User: What surface does this minibinder cover on its target, the cell wall-active antibiotics response LiaF-like C-terminal domain-containing protein from Actinomycetes?

The target, possibly one domain of that protein: MNSSISTTRTAADAAAEPVRLHVDHNAVKRLGNWTSADRFEVRARRGSVVLDLRSAQLPAGELVVDLDLDRALVKLLLPDDAVVDQRDIAWSGSGKVKDSVGQHNARKNKDAEPAADVRRVRLTGRIHSGEVRVARGGVAMLAAMFSREYVEDVKQARREGTWPTVDDPTRAPKNA

The 64-residue starting binder: NELKEYFRRALRIFRKYLSPLIEDEENRELYYRAERNLILMINSDDKKEIKRYKKEFKKVFPQL

Expert: It covers a mostly hydrophobic patch formed by the target's helical residues Gly138, Val139, Met141, Leu142, Ala143 and Met145, along with Phe146 in a loop. Target Tyr150, Arg158 and Asp167 offer polar partners. The binder meets this surface with its first and third helices. All structures and binding outcomes here are computed, not measured.

User: Compare the L64R variant with the starting binder, our first incumbent. Which is predicted to bind more tightly?

Expert: The incumbent. Leu64, at the binder's tail, only grazes target Ser100, and with arginine there the binder has no reliable placement. That light contact does little to explain the loss, though a positive charge may be unwelcome here.

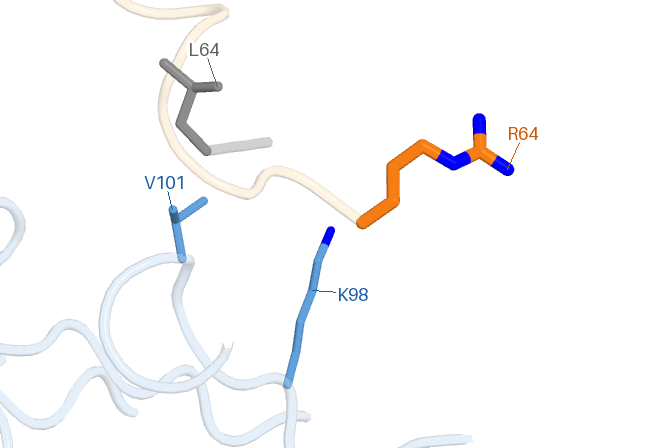
L64R overlaid on the earlier design's pose, with the old side chain in gray, the new one in orange, and target Lys98 and Val101 in blue. Dashes in these pictures mark polar contacts in a single prediction; a bond that most other predictions lack is treated as absent in the text.

User: Is predicted binding gained or reduced with L21K?

Expert: Reduced. Leu21, in the binder's first helix, brushes target Val101, while the lysine variant finds no convincing pose. That stretch of the target carries several basic residues, so another positive charge may suit it poorly.

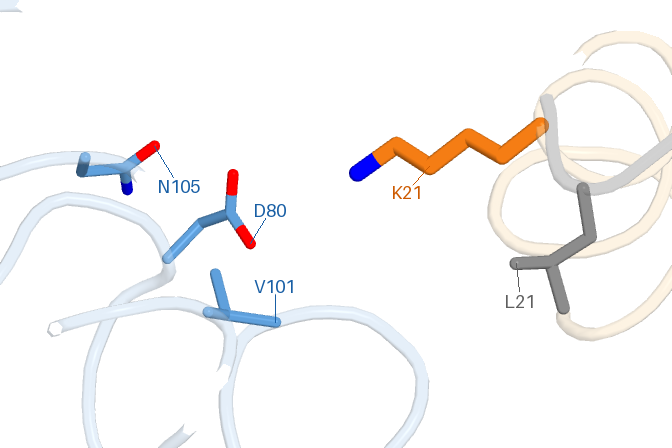
L21K with target Asp80, Val101 and Asn105.

User: Does F14I reduce modelled binding?

Expert: Yes, it does. Phe14 in the binder's first helix rests against target Leu142, and with isoleucine the docking becomes uncertain. Isoleucine is also hydrophobic, but its smaller, branched shape probably cannot fill the space the ring occupies.

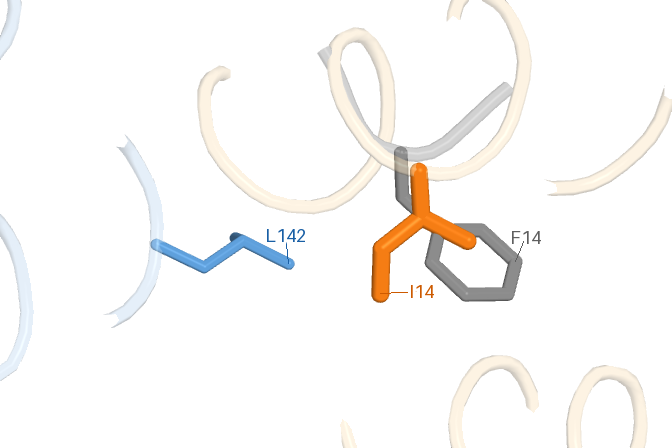
F14I beside target Leu142.

User: Is the binder expected to be worse after P20S?

Expert: Yes, it is predicted to bind worse. Pro20 in the binder's first helix has no lasting contact with the target, yet the serine variant cannot be placed with confidence. Contacts don't explain this; proline's rigidity may help set the local backbone shape.

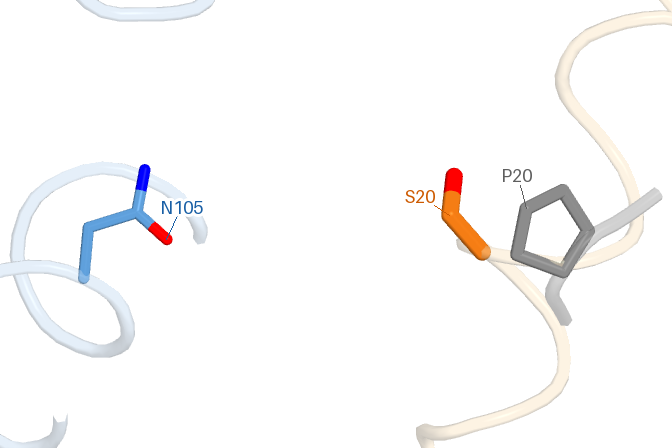
P20S with target Asn105.

User: Between the A10N variant and the incumbent, which should bind more tightly?

Expert: The incumbent, by prediction. Ala10 in the binder's first helix lightly touches target Leu142 and Met145, and asparagine leaves no dependable pose. A larger, polar amide is plausibly costly to bury beside those greasy side chains.

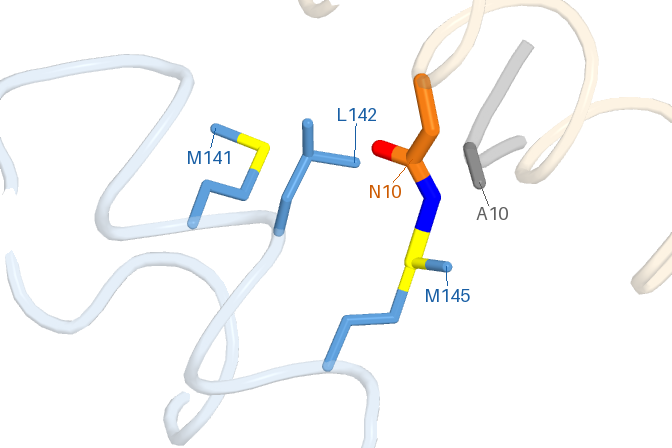
A10N with target Met141, Leu142 and Met145.

User: Does computed binding rise or fall with Y17L?

Expert: It falls. Tyr17 in the binder's first helix lies over target Gly138, whereas the leucine variant has no settled position. Glycine leaves the backbone exposed, and a broad ring probably covers that flat spot better than leucine can.

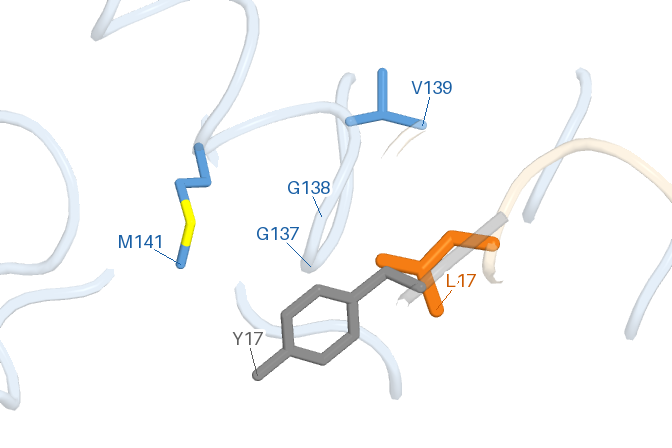
Y17L with target Gly137, Gly138, Val139 and Met141.

User: Does F61L weaken predicted binding?

Expert: No, it strengthens it, and this variant becomes the incumbent. At position 61 in the binder's third helix, phenylalanine and leucine both contact target Val139, Leu142 and Ala143. Since the partners are unchanged, the inference is that leucine fits the same patch more comfortably than the rigid ring.

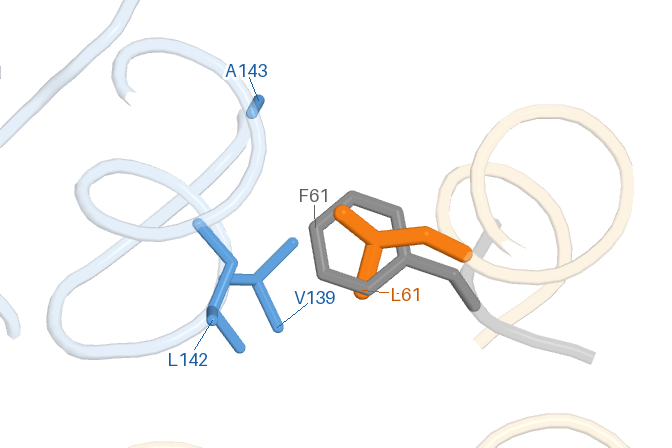
F61L with target Val139, Leu142 and Ala143.

User: Is the binder predicted to be worse than this incumbent after L61V?

Expert: Yes, worse. Binder Val61 keeps target Val139 but no longer reaches Leu142 or Ala143. Binder Met41 also loses target Phe146, although binder Asp24 gains a hydrogen bond to target His104. Valine appears too short, suggesting that leucine sits near the preferred size.

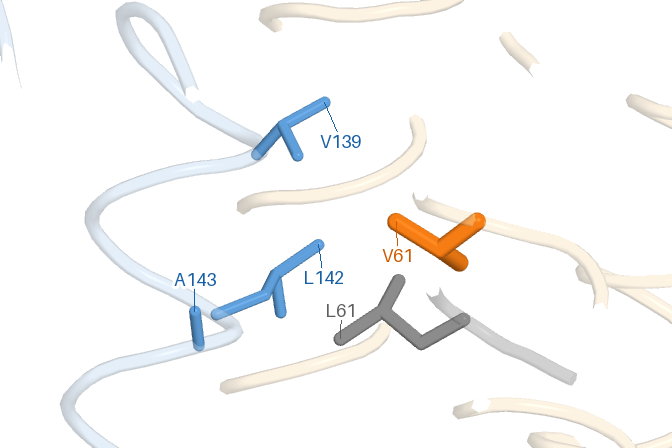
L61V with target Val139, Leu142 and Ala143.

User: Compare a variant combining A10N, F57V and L61V with the incumbent. Which has the tighter predicted binding?

Expert: The incumbent, by a wide margin. Its Ala10 and third-helix Phe57 both press against target Phe146, while its Leu61 covers target Val139, Leu142 and Ala143. The variant has no trustworthy pose. A10N and L61V each hurt alone in earlier variants, so the share due to F57V is unknown.

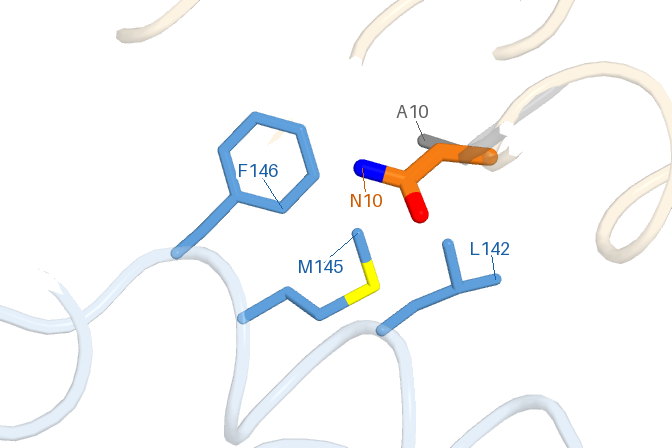
A10N, from the variant overlaid on the earlier design's pose, with target Leu142, Met145 and Phe146.

User: Is modelled binding gained or reduced with A10Y, L18F and L61F together?

Expert: Reduced. In the incumbent, binder Ala10 meets target Phe146, and the binder's first-helix Leu18 joins its Leu61 against target Val139. With aromatic rings at all three positions, the placement is unresolved. Crowding is plausible, but the variant also undoes the helpful F61L, so neither other swap can be singled out.

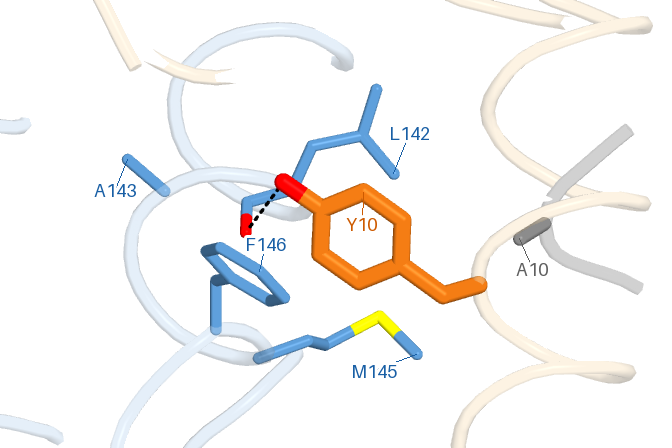
A10Y with target Leu142, Ala143, Met145 and Phe146.

User: Does combining A10E, I13A and K58Y reduce predicted binding?

Expert: Yes, greatly. The incumbent's first-helix Ile13 covers target Gly138, Met141 and Leu142. Its Ala10 and third-helix Lys58 touch target Phe146, with the lysine also hydrogen-bonding to that residue's backbone. No clear pose emerges for the variant. A buried charge, lost hydrophobic bulk and a missing hydrogen bond could each contribute.

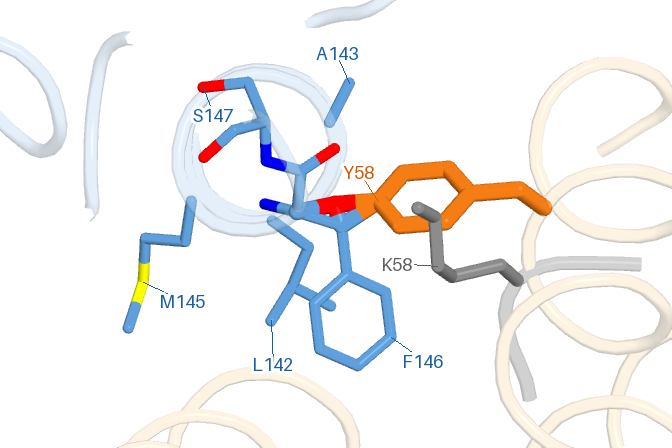
K58Y with target Leu142, Ala143, Met145, Phe146 and Ser147.

User: Does A10P make a worse binder in the predictions?

Expert: No, it binds about the same, and the incumbent stays. Binder Pro10 keeps alanine's contact with target Phe146 and adds Met145, while binder Tyr6 trades packing against target Met145 for Val151. Proline often disrupts helices, but here being compact and nonpolar may make up for that.

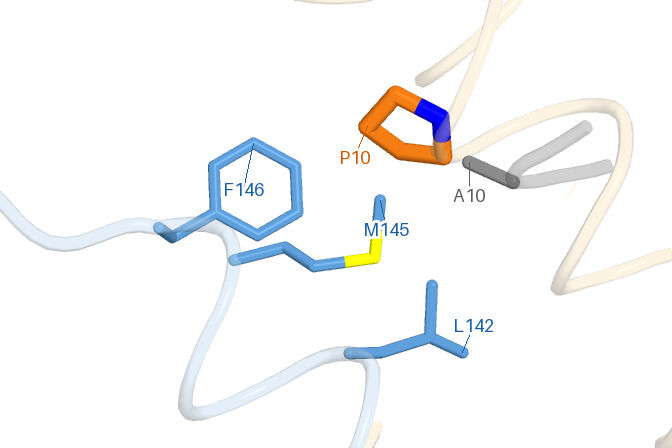
A10P with target Leu142, Met145 and Phe146.

User: Which is expected to hold the target more tightly, the K58D variant or the incumbent?

Expert: The incumbent. Binder Lys58 lies along target Phe146 and hydrogen-bonds to its backbone, whereas aspartate hardly reaches it. Binder Tyr6 picks up a hydrogen bond to that backbone, apparently without compensating. Lysine probably suits the site because it combines a long hydrocarbon stem with a hydrogen-bond donor.

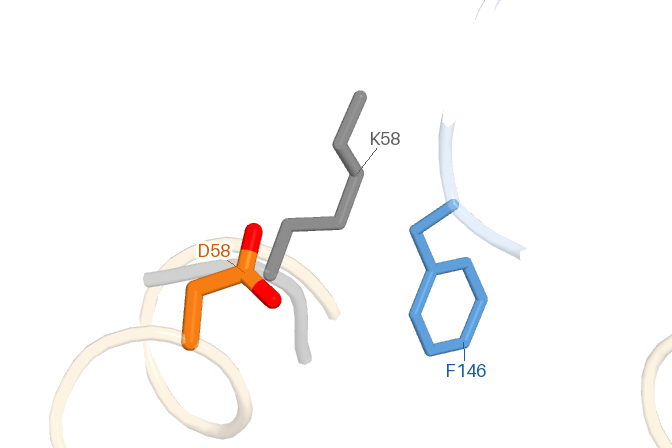
K58D beside target Phe146.

User: Is predicted binding gained or reduced with L18I?

Expert: Neither; it is about unchanged, so the incumbent keeps Leu18. Isoleucine retains the contact with target Val139 and adds Gly138, and binder Leu21 settles against target His104. These similar hydrophobic side chains seem interchangeable here, and extra contacts need not mean a better design.

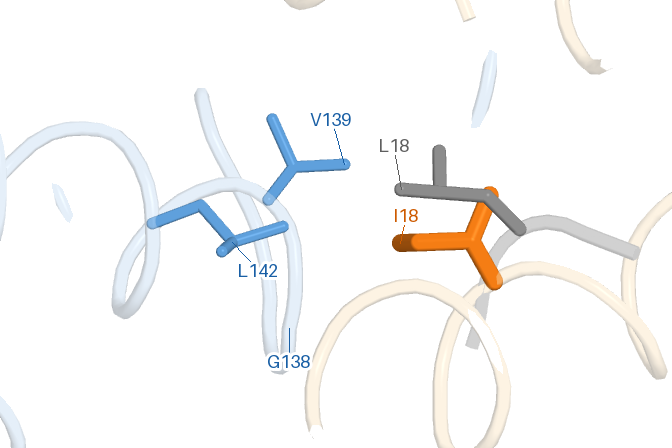
L18I with target Gly138, Val139 and Leu142.

User: Does Y6F reduce computed binding?

Expert: No, it increases it greatly, and Y6F joins F61L in the incumbent. Tyr6 in the binder's first helix nestles against target Met145, Phe146 and Tyr150 and hydrogen-bonds to the Met145 backbone. Phenylalanine keeps the packing without that bond, and binder Asp24 gains a hydrogen bond to target His104. Stripping water from tyrosine's hydroxyl may cost more than its bond repays.

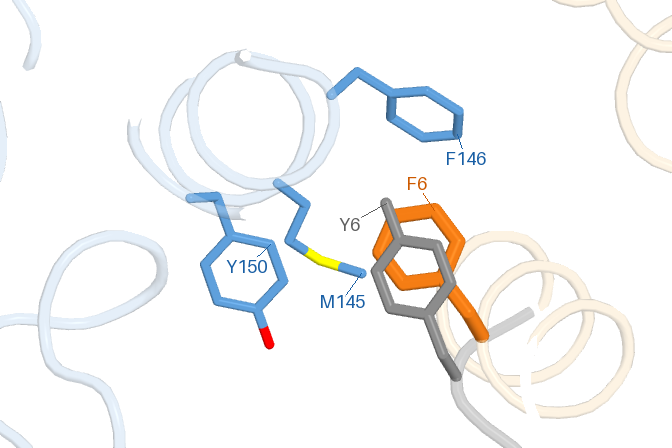
Y6F with target Met145, Phe146 and Tyr150.

User: Is the binder expected to be worse after E26N, N27Y and P62D?

Expert: No, it is predicted to bind better, and all three swaps enter the incumbent. Beforehand, the binder's loop residues Glu26 and Asn27 make no persistent target contact, and its third-helix Pro62 only skims target Lys98.

Now binder Tyr27 leans on target Ser100 and His104 and hydrogen-bonds to the Ser100 backbone. Binder Asp62 forms salt bridges with target Lys75 and Arg133, binder Asn26 grazes target Arg107, and binder Asp24 tucks against His104. Extending the interface onto this polar, basic surface probably helps, though no swap can take the credit alone.

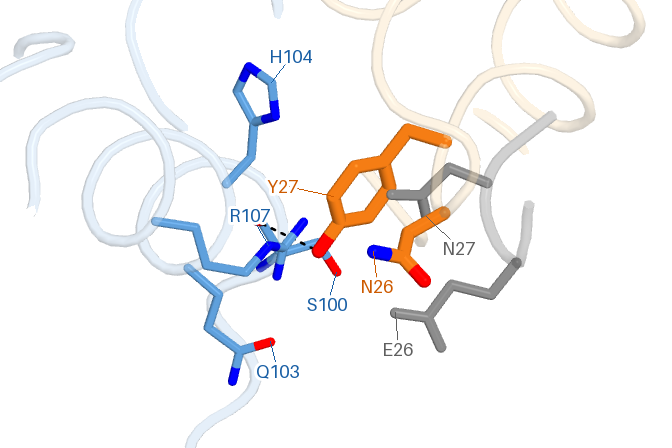
N27Y and E26N with target Ser100, Gln103, His104 and Arg107.

User: Set the L64K variant against this incumbent. Which is modelled to bind more tightly?

Expert: The incumbent, by far. Its Leu64 now rests on target Val139, whereas lysine puts a positive charge near target Arg133. Binder Tyr27 and Lys58 lose their hydrogen bonds to the target backbone, although binder Gln63 gains a backbone hydrogen bond with target Lys98. Repulsion and lost packing are likely causes, consistent with the earlier result for arginine.

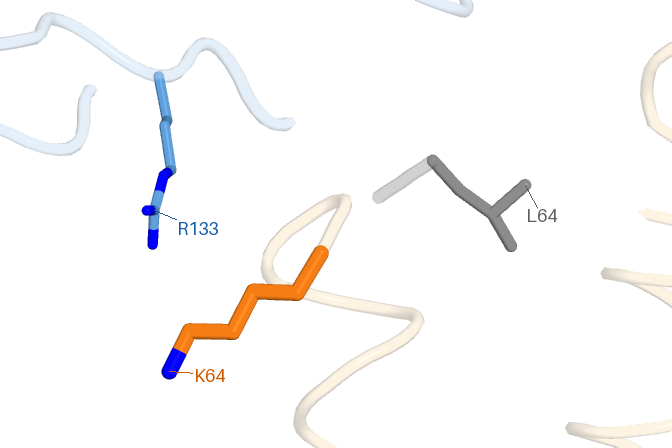
L64K with target Arg133, the old binder overlaid on the new pose.

User: Does predicted binding rise or fall with N26M, F57A and K58Y?

Expert: It falls sharply. Binder Met26, like asparagine, only brushes target Arg107. Binder Ala57 loses phenylalanine's contact with target Phe146, and binder Tyr58 touches Phe146 without lysine's hydrogen bond. Binder Phe7 and Ala10 also let go of Phe146, and binder Leu61 leaves target Val139. The cluster around Phe146 seems to loosen, but the swaps' effects cannot be separated.

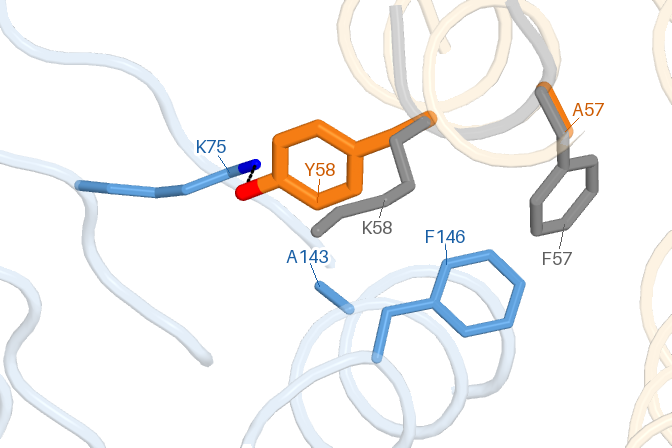
K58Y and F57A with target Lys75, Ala143 and Phe146.

User: Which design is best overall?

Expert: The incumbent carrying Y6F, E26N, N27Y, F61L and P62D. It is predicted to bind far better than the starting binder, with a confidently modelled interface.

Its sequence: NELKEFFRRALRIFRKYLSPLIEDENYRELYYRAERNLILMINSDDKKEIKRYKKEFKKVLDQL

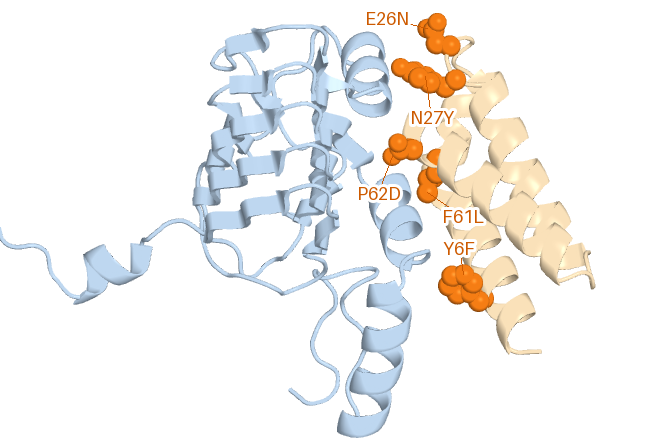
The whole final complex, with the target in pale blue, the binder in pale orange, and side chains that differ from the start as orange spheres.

User: What does this target want from a binder?

Expert: The predictions favor closely fitted hydrophobic cover from target Gly138 to Phe146. On the binder's first helix, that means phenylalanine over tyrosine at 6, rings at 14 and 17, a compact nonpolar residue at 10, and leucine or isoleucine at 18. On its third helix, they favor lysine at 58 and leucine at 61. Binder Ile13 and Phe57 also line this core, though neither is changed alone.

Around the core, the best model pairs binder Glu2 with target Arg158, binder Arg9 with target Asp167, and binder Asp24 with target His104 and Arg107. Binder Tyr27 and Asp62, favored as a group with Asn26, add a hydrogen-bonding ring and a negative charge facing basic target residues.

The predictions also favor keeping binder Pro20 and avoiding positive charge at 21 and 64, asparagine at 10, a short acid at 58, and side chains as small as valine or as bulky as phenylalanine at 61.